# Mutating a nanobody against a Rhabditida DB domain protein

The target is a Rhabditida protein containing a DB domain (a domain of unknown function).

Target sequence: MKACCARQTTADKECKKKFCGFNAINQNNILHFLNMCSPRNDTVRLMWDCASSKRDHVQCCKKKNVLPACMPYCQASHRTPIDYLNHLICLQNFNTIRDCFKDYLNGNPNIYGDQ

Starting nanobody, numbered sequentially along the chain: QVQLVESGGGLVQAGDSLRLSCAASGRTSSVKAMAWFRQAPGKEREFVAAITASEGITYYADSVRGRFTISKDNAKNTVNLRMNSLKSEDTAIYYCAALLSSYLLSLIRPKDYAYWGQGTQVTVSS

Structure prediction before any mutation:
């Protein structure tokens, strides 16, 4: 994940430093990340692209019982408007969705082809 | 209308525990979440902890995670904040607040909360 963020030169440097990494963002700090980084250029979208690898993770999310209302977060092959989410309930699913992203990236190159 | 009344504040020593309560009355069926905020003199109001009304999902500020526990009692229509391992930095007026919005980021934004209690003072001496 960090190699991908390093290529995202227009993403906010402080946000990348604090939140780029699967161990850096979890359900306990996701709202702080969104609140701090949403107004800073395309930072949230660019970092989400690095985390999700811009792939469809719906099958992993279903297997791990992510709520149906929260499935749009798992479908990262299309743009997902994170800032406009109307689902407080999905906060409890964040770590599961993140782990699906992590599991994929552990076995695959990132969106720039880095290992 | 929703009315919120905090109780349980006081003077304690560093390392002690304290329990705050917030009693909600009125049209509480529209409330989506309850939260605690705090404000030290000369500082901005800061988020402490929140709990969602339907699912009981909790969210904490980093500065209190592991030390504070938010819980709710639906039968009494109350929300509680158990504060363990208190530090002098926890000294503040603690406010209970009620959120009507389901928007996720609203949970930590004081400006998005529709109803506020009058506050209860917590003072932690060294």
């Amino acid at each position: 994940m960090k190699a991908c963020c390093a290529r995202q030169t227009t993403a906010d440097k402080e946000c990348k430093k604090k939140f780029c990494g699967f161990n850096a963002i979890n359900q306990n700090n996701i709202l702080h990340f969104l609140n701090m980084c949403s107004p800073r250029n395309d930072t949230v979208r660019l970092m989400w692209d690095c985390a999700s690898s811009k792939r469809d993770h719906v099958q992993c999310c279903k297997k791990k019982n992510v709520l149906p209302a929260c499935m749009p977060y798992c479908q990262a092959s299309h743009r997902t408007p994170i800032d406009y989410l109307n689902h407080l309930i999905c906060l409890q699913n964040f770590n599961t969705i993140r782990d699906c992203f992590k599991d994929y990236l552990n076995g695959n190159p990132n969106i720039y082809g880095d290992q | 209308q929703v009315q919120l009344v905090e109780s349980g504040g006081g003077l304690v020593q560093a390392g002690d525990s304290l329990r705050l309560s917030c009693a909600a009355s009125g049209r509480t069926s529209s409330v989506k979440a309850m939260a605690w905020f705090r404000q030290a003199p000369g500082k901005e109001r800061e988020f402490v902890a929140a709990i969602t009304a339907s699912e009981g999902i909790t969210y904490y500020a980093d500065s209190v995670r592991g030390r504070f526990t938010i819980s709710k009692d639906n039968a009494k229509n109350t929300v509680n904040l158990r504060m363990n391992s208190l530090k002098s930095e926890d000294t503040a007026i603690y406010y209970c607040a009620a959120l009507l919005s389901s928007y996720l980021l609203s949970l930590i934004r004081p400006k998005d909360y529709a109803y506020w209690g009058q506050g209860t003072q917590v003072t932690v001496s060294s």

All structures and binding outcomes here are predictions from modeled complexes, not measurements.

## Step 1: I57L and L107Q

The binder is altered by I57L in CDR2 and L107Q in CDR3. Its predicted grip is thereby greatly loosened.

In the template, initially the starting design, Ile57 rests against target Ile89, Leu91 and Gln92, and Leu107 covers target Leu31 and Leu88. The variant has no reliable pose, but a polar glutamine plausibly suits those leucines poorly.

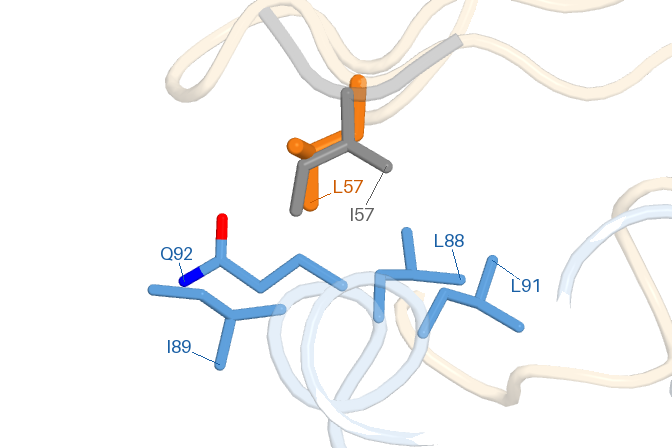
I57L near target Leu88, Ile89, Leu91 and Gln92, with the old side chain gray, the new one orange and target residues blue. Dashes in these pictures mark polar contacts in a single prediction; some don't hold up in repeat predictions, and the text doesn't count them.

## Step 2: I57F and R109I

Under I57F and R109I, predicted affinity moves downward.

Phe57 keeps target Leu91 and Gln92 but trades Ile89 for Gln27. In CDR3, Arg109 hydrogen-bonds to target Asn35, which isoleucine only grazes. Binder Tyr59 also loses target Leu91. New contacts from binder Ser102 to target Leu88 and binder Leu104 to target Leu85 apparently fail to compensate.

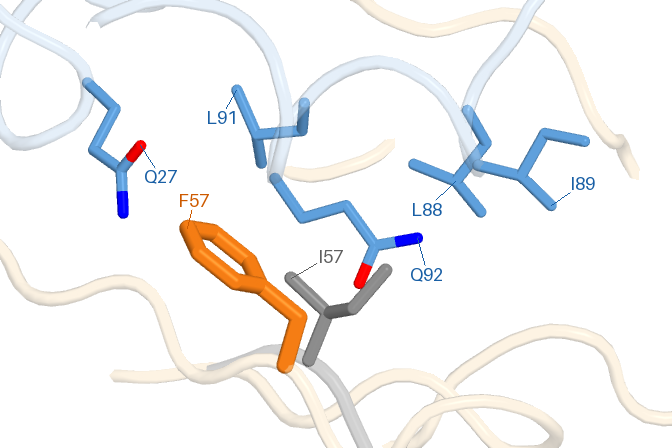
I57F with target Gln27, Ile89, Leu91 and Gln92.

## Step 3: S102D and I108R

In simulations, the S102D/I108R variant is predicted to bind far less favorably than the template.

In CDR3, Ser102 only brushes target Asn86, His87 and Leu88, while Ile108 lies against the target's helical Leu31, His32 and Asn35. The variant cannot be placed with confidence. Both mutations bring charge near target leucines, where shedding water may be costly.

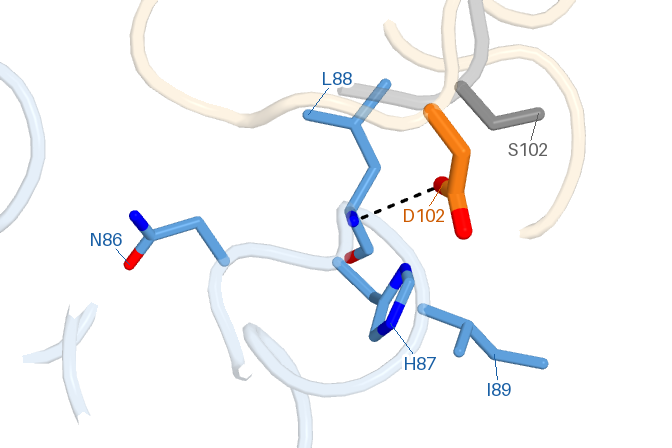
S102D beside target Asn86, His87 and Leu88.

## Step 4: I57Q and Y59Q

The I57Q and Y59Q substitutions sharply reduce predicted affinity.

Tyr59 in CDR2 hydrogen-bonds to the backbone of target Asn28, Leu31 and His32, and contacts Asn29 and Leu91. No trustworthy pose emerges. Glutamine can hydrogen-bond too, but probably cannot replace the nonpolar surface of Ile57 and the ring.

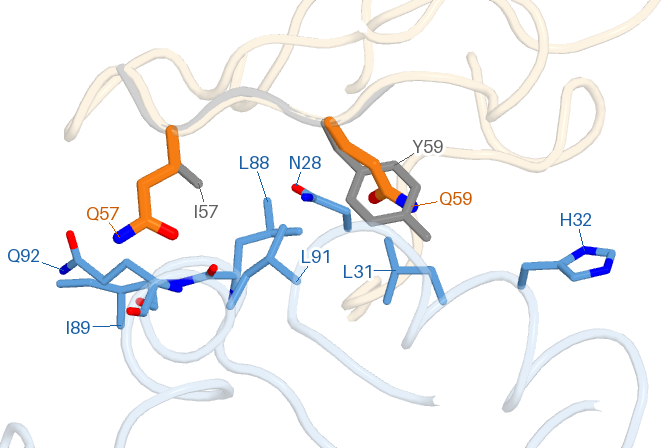
I57Q and Y59Q overlaid on the template pose, near target Asn28, Leu31, Leu91 and Gln92.

## Step 5: Y59I and S102D

The binder takes Y59I and S102D, and its modeled hold weakens.

Isoleucine keeps position 59 hydrophobic but lacks tyrosine's reach and hydroxyl, which may matter around target Asn28 and Leu31. The pose is uncertain, however, and Asp102 could be responsible too.

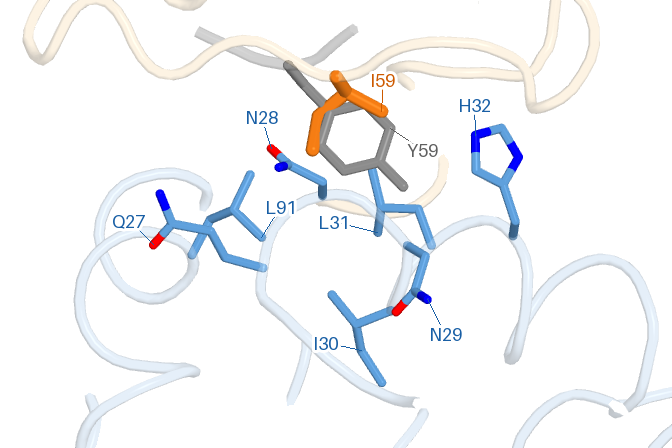
Y59I near target Asn28, Leu31, His32 and Leu91.

## Step 6: I57F and Y59R

With I57F and Y59R, computed affinity drops steeply.

The model settles on no arrangement. Arginine is long and donates hydrogen bonds, but its charge seems a poor match for target Leu31 and Leu91, which Tyr59 contacts. Phe57 may add to the loss.

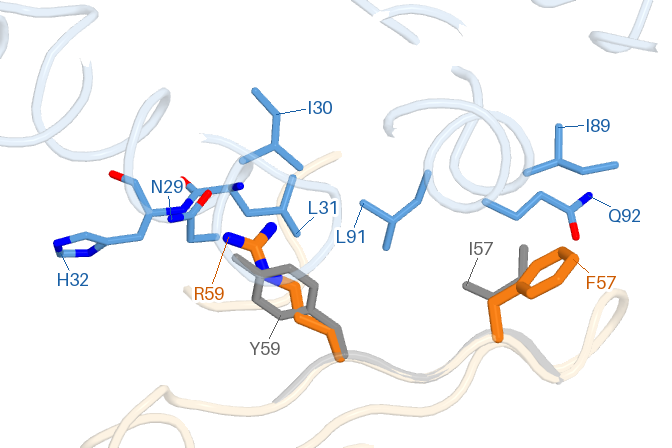
I57F and Y59R overlaid on the template pose, near target Leu31, Ile89, Leu91 and Gln92.

## Step 7: E55D and I108L

The E55D/I108L variant is predicted to bind less favorably than the template.

In CDR2, Glu55 leans on target Ile89, whereas the shorter Asp55 hydrogen-bonds to Gln92. Leu108 retains target Leu31, His32 and Asn35. Meanwhile, binder Ile57 loses target Ile89 and binder Tyr59 loses target Leu91. The lost hydrophobic contact may outweigh the new bond.

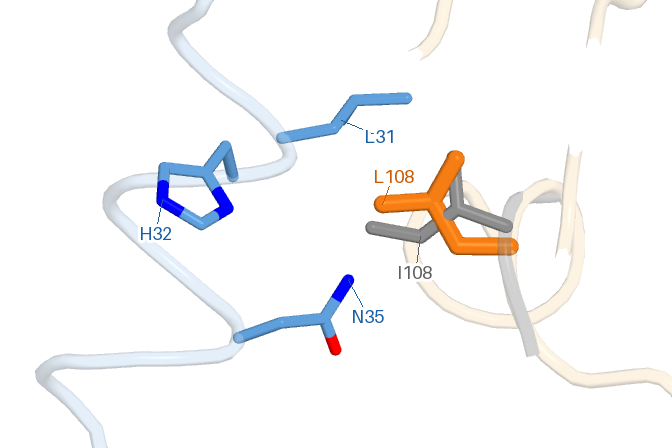
I108L against target Leu31, His32 and Asn35.

## Step 8: L104R and R109I

Substituting L104R and R109I is predicted to reduce affinity severely.

Leu104 in CDR3 sits against target Leu31 and Leu88, an unwelcoming place for a charge, and Ile109 cannot make arginine's hydrogen bond to target Asn35. Without a dependable pose, both remain suspects.

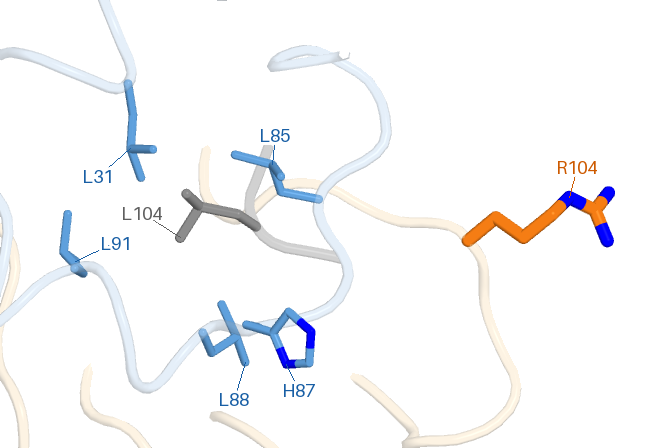
L104R overlaid on the template pose, near target Leu31, Leu88 and Leu91.

## Step 9: Y103V and L104Y

CDR3 is altered by Y103V and L104Y, leaving the predicted grip much looser.

Tyr103 lies against Asp83 in a target loop. The variant's placement is unresolved, but valine offers that carboxylate no polar partner, and Tyr104 may be too bulky beside target Leu31 and Leu88.

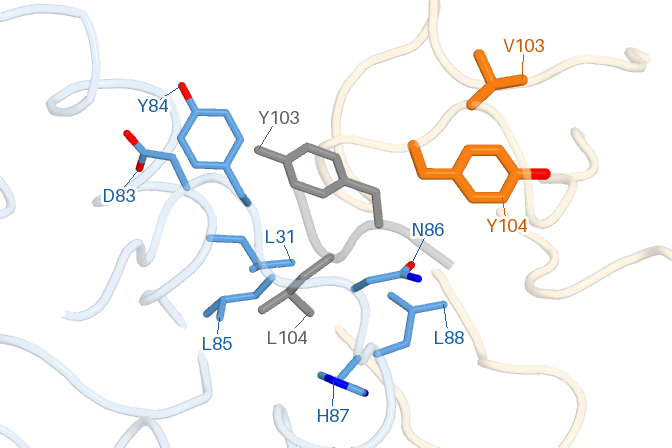
Y103V and L104Y overlaid on the template pose, near target Leu31, Asp83 and Leu88.

## Step 10: T52S and Y59T

Under T52S and Y59T, expected affinity falls a long way.

Thr52 in CDR2 contacts target Leu88, and serine lacks its methyl group. Threonine at 59 keeps a hydroxyl but is much shorter than tyrosine. No convincing pose results, so lost contact surface is only a likely explanation.

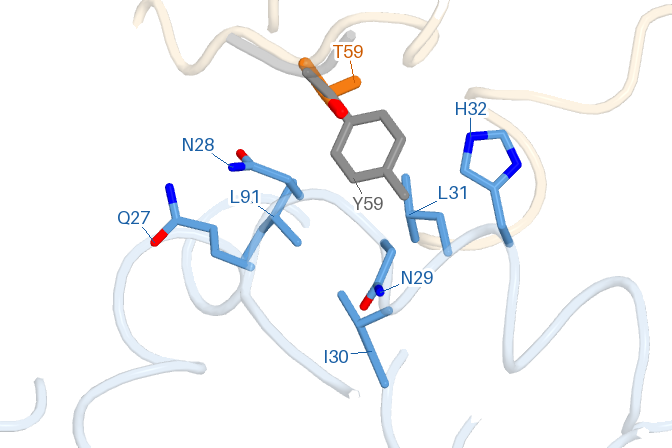
Y59T near target Asn28, Leu31, His32 and Leu91.

## Step 11: Y59W and Y103S

In simulations, the Y59W/Y103S variant is predicted to bind more favorably, and it becomes the template.

The pose shifts. Trp59 gives up tyrosine's hydrogen bonds and lies against target Leu31, Leu88, Leu91 and Gln92. Ser103 only skims target Ile82, Asp83 and Leu85. Binder Thr52 moves from target Leu88 to Leu85, Ile57 gains Leu88, the Thr58 backbone bonds to Gln92, and Leu104 loses Leu31.

A broad indole covering target leucines is an appealing explanation, though the smaller Ser103 may also enable the shift.

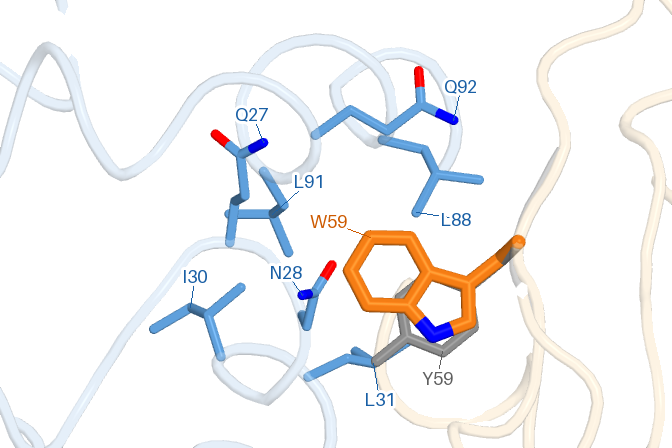
Y59W with target Leu31, Leu88, Leu91 and Gln92, the old binder overlaid on the new pose.

## Step 12: T58D and S102Y

The T58D and S102Y substitutions enhance predicted affinity, and both join the template.

Asp58 keeps threonine's backbone hydrogen bond to target Gln92 and adds one through its side chain. Tyr102 keeps serine's backbone pairing with target Leu85, so the contacts show no clear job for its ring.

Binder Ser103 and the Leu104 backbone now bond to target Asp83, and Ile57 gains target Gln92, while Leu104 loses target Ile82. This richer polar network may explain the gain, but neither mutation is isolated.

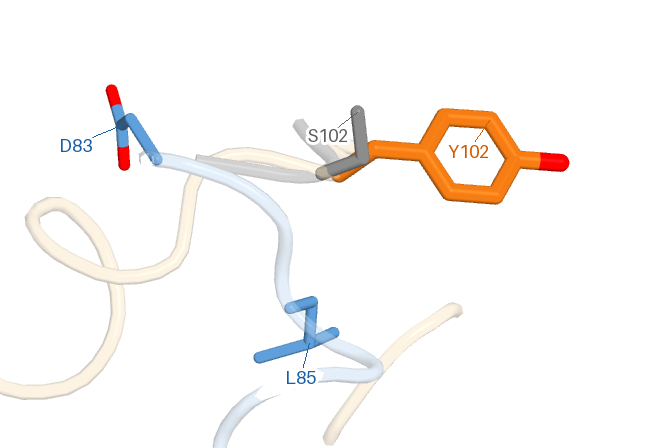
S102Y with target Asp83 and Leu85.

## Step 13: I57Y and L105P

The binder receives I57Y and L105P, and its computed hold slackens drastically.

Leu105 in CDR3 contacts target Leu34 and makes backbone hydrogen bonds to Asn35 and Asp83. Proline has no backbone NH and could distort the loop, while Tyr57 may crowd target Leu88 and Ile89. The pose is too uncertain to tell.

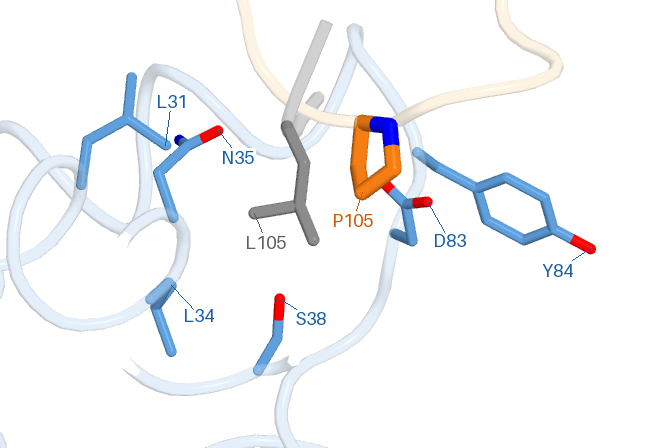
L105P overlaid on the template pose, near target Leu34, Asn35 and Asp83.

## Step 14: A33R and Y102K

With A33R and Y102K, modeled affinity moves far downward.

Ala33 in CDR1 just reaches target Leu85, whose backbone pairs with that of binder Tyr102. No reliable pose is found. Long, charged side chains around this leucine plausibly bring both crowding and a desolvation cost.

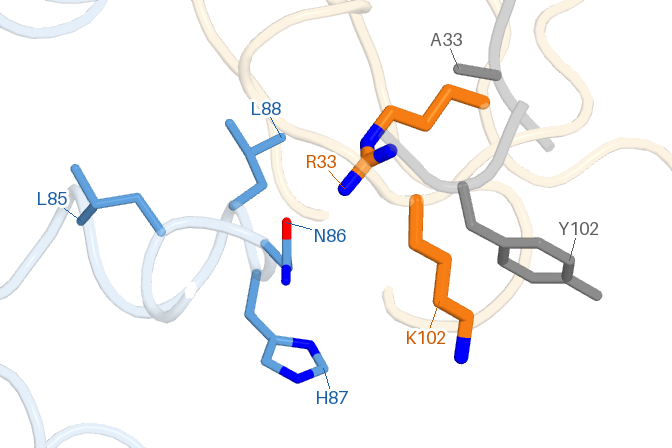
A33R and Y102K near target Leu85, Asn86 and Leu88.

## Step 15: T52L and I57F

The T52L/I57F variant is predicted to bind much less favorably than the template.

Thr52 meets target Leu85, and Ile57 meets target Leu88, Ile89 and Gln92. Both replacements are hydrophobic, but larger and without beta branching. Shape may be the problem, though the model offers no firm pose.

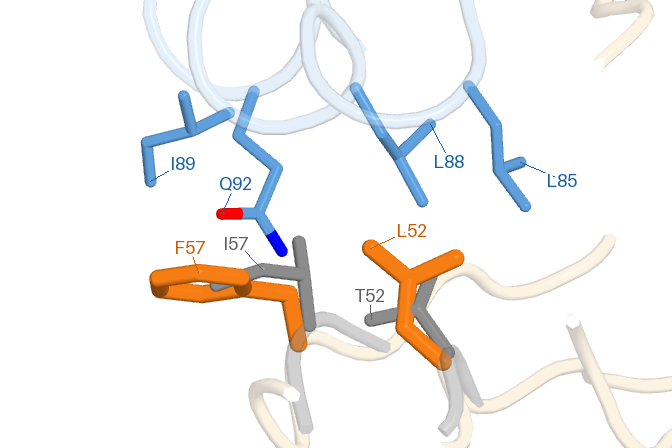
T52L and I57F overlaid on the template pose, near target Leu85, Leu88, Ile89 and Gln92.

## Step 16: S103I and L104P

The S103I and L104P substitutions greatly reduce predicted affinity.

Ser103 and the Leu104 backbone bond to target Asp83, and Leu104 nestles among target Leu31, Tyr84, Leu85, Leu88 and Leu91. The variant's position is doubtful, but removing the hydroxyl and backbone NH would likely undo both bonds.

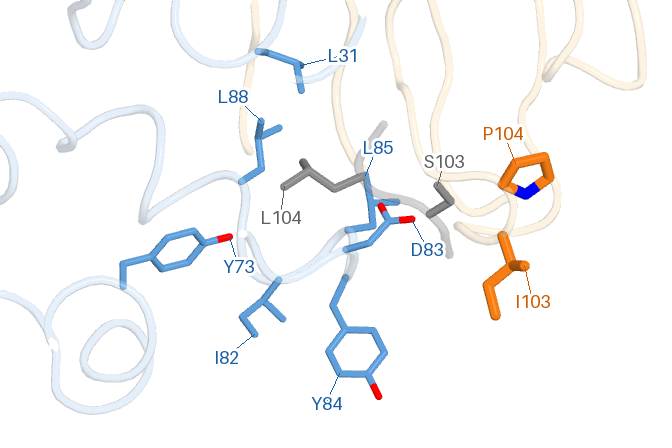
S103I and L104P overlaid on the template pose, near target Leu31, Asp83, Tyr84 and Leu88.

## Step 17: I57L and W59L

CDR2 is altered by I57L and W59L, which loosens the predicted grip considerably.

Trp59 spans target Ile30, Leu31, Leu88, Leu91 and Gln92. No credible pose emerges. Leucine probably covers too little of this patch, although Leu57 may contribute to the loss.

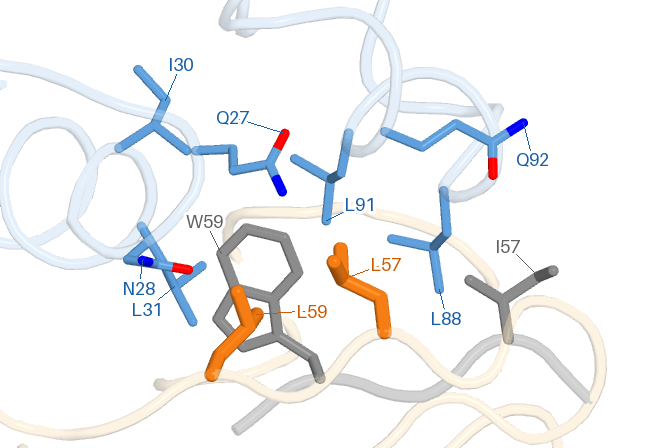
I57L and W59L near target Ile30, Leu31, Leu88, Leu91 and Gln92.

## What this target wants

The best design comes from step 12 and carries T58D, Y59W, S102Y and Y103S. It is predicted to bind far better than the start, with moderate confidence in the interface.

Final sequence: QVQLVESGGGLVQAGDSLRLSCAASGRTSSVKAMAWFRQAPGKEREFVAAITASEGIDWYADSVRGRFTISKDNAKNTVNLRMNSLKSEDTAIYYCAALLSYSLLSLIRPKDYAYWGQGTQVTVSS

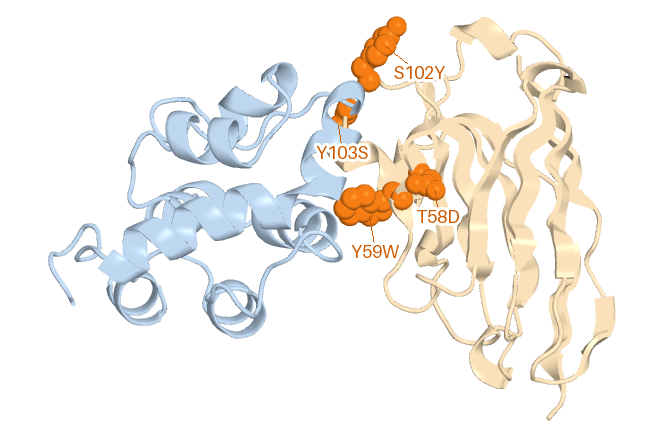
The final complex, with the target pale blue, the binder pale orange and mutated side chains as orange spheres.

The predictions favor hydrophobic cover for the target's helical patch around Leu31, Leu88 and Leu91. That means a large aromatic at binder position 59, preferably tryptophan, with Leu104 and Leu107 alongside. Compact Thr52 and Ile57 cover target Leu85 and Ile89, while Leu105 and Ile108 meet the helix bearing Leu34 and Asn35.

Around that core, they favor hydrogen-bond partners: binder Asp58 for target Gln92, Ser103 for Asp83, Arg109 for Asn35 and framework Arg65 for Asn28. The binder backbone at 102, 104 and 105 also bonds to the target.

They disfavor nonaromatic residues at 59, replacing Ile57, prolines at 104 or 105, and new charges near the target's leucines. Since every mutation comes paired with another, these single-position preferences remain inferences.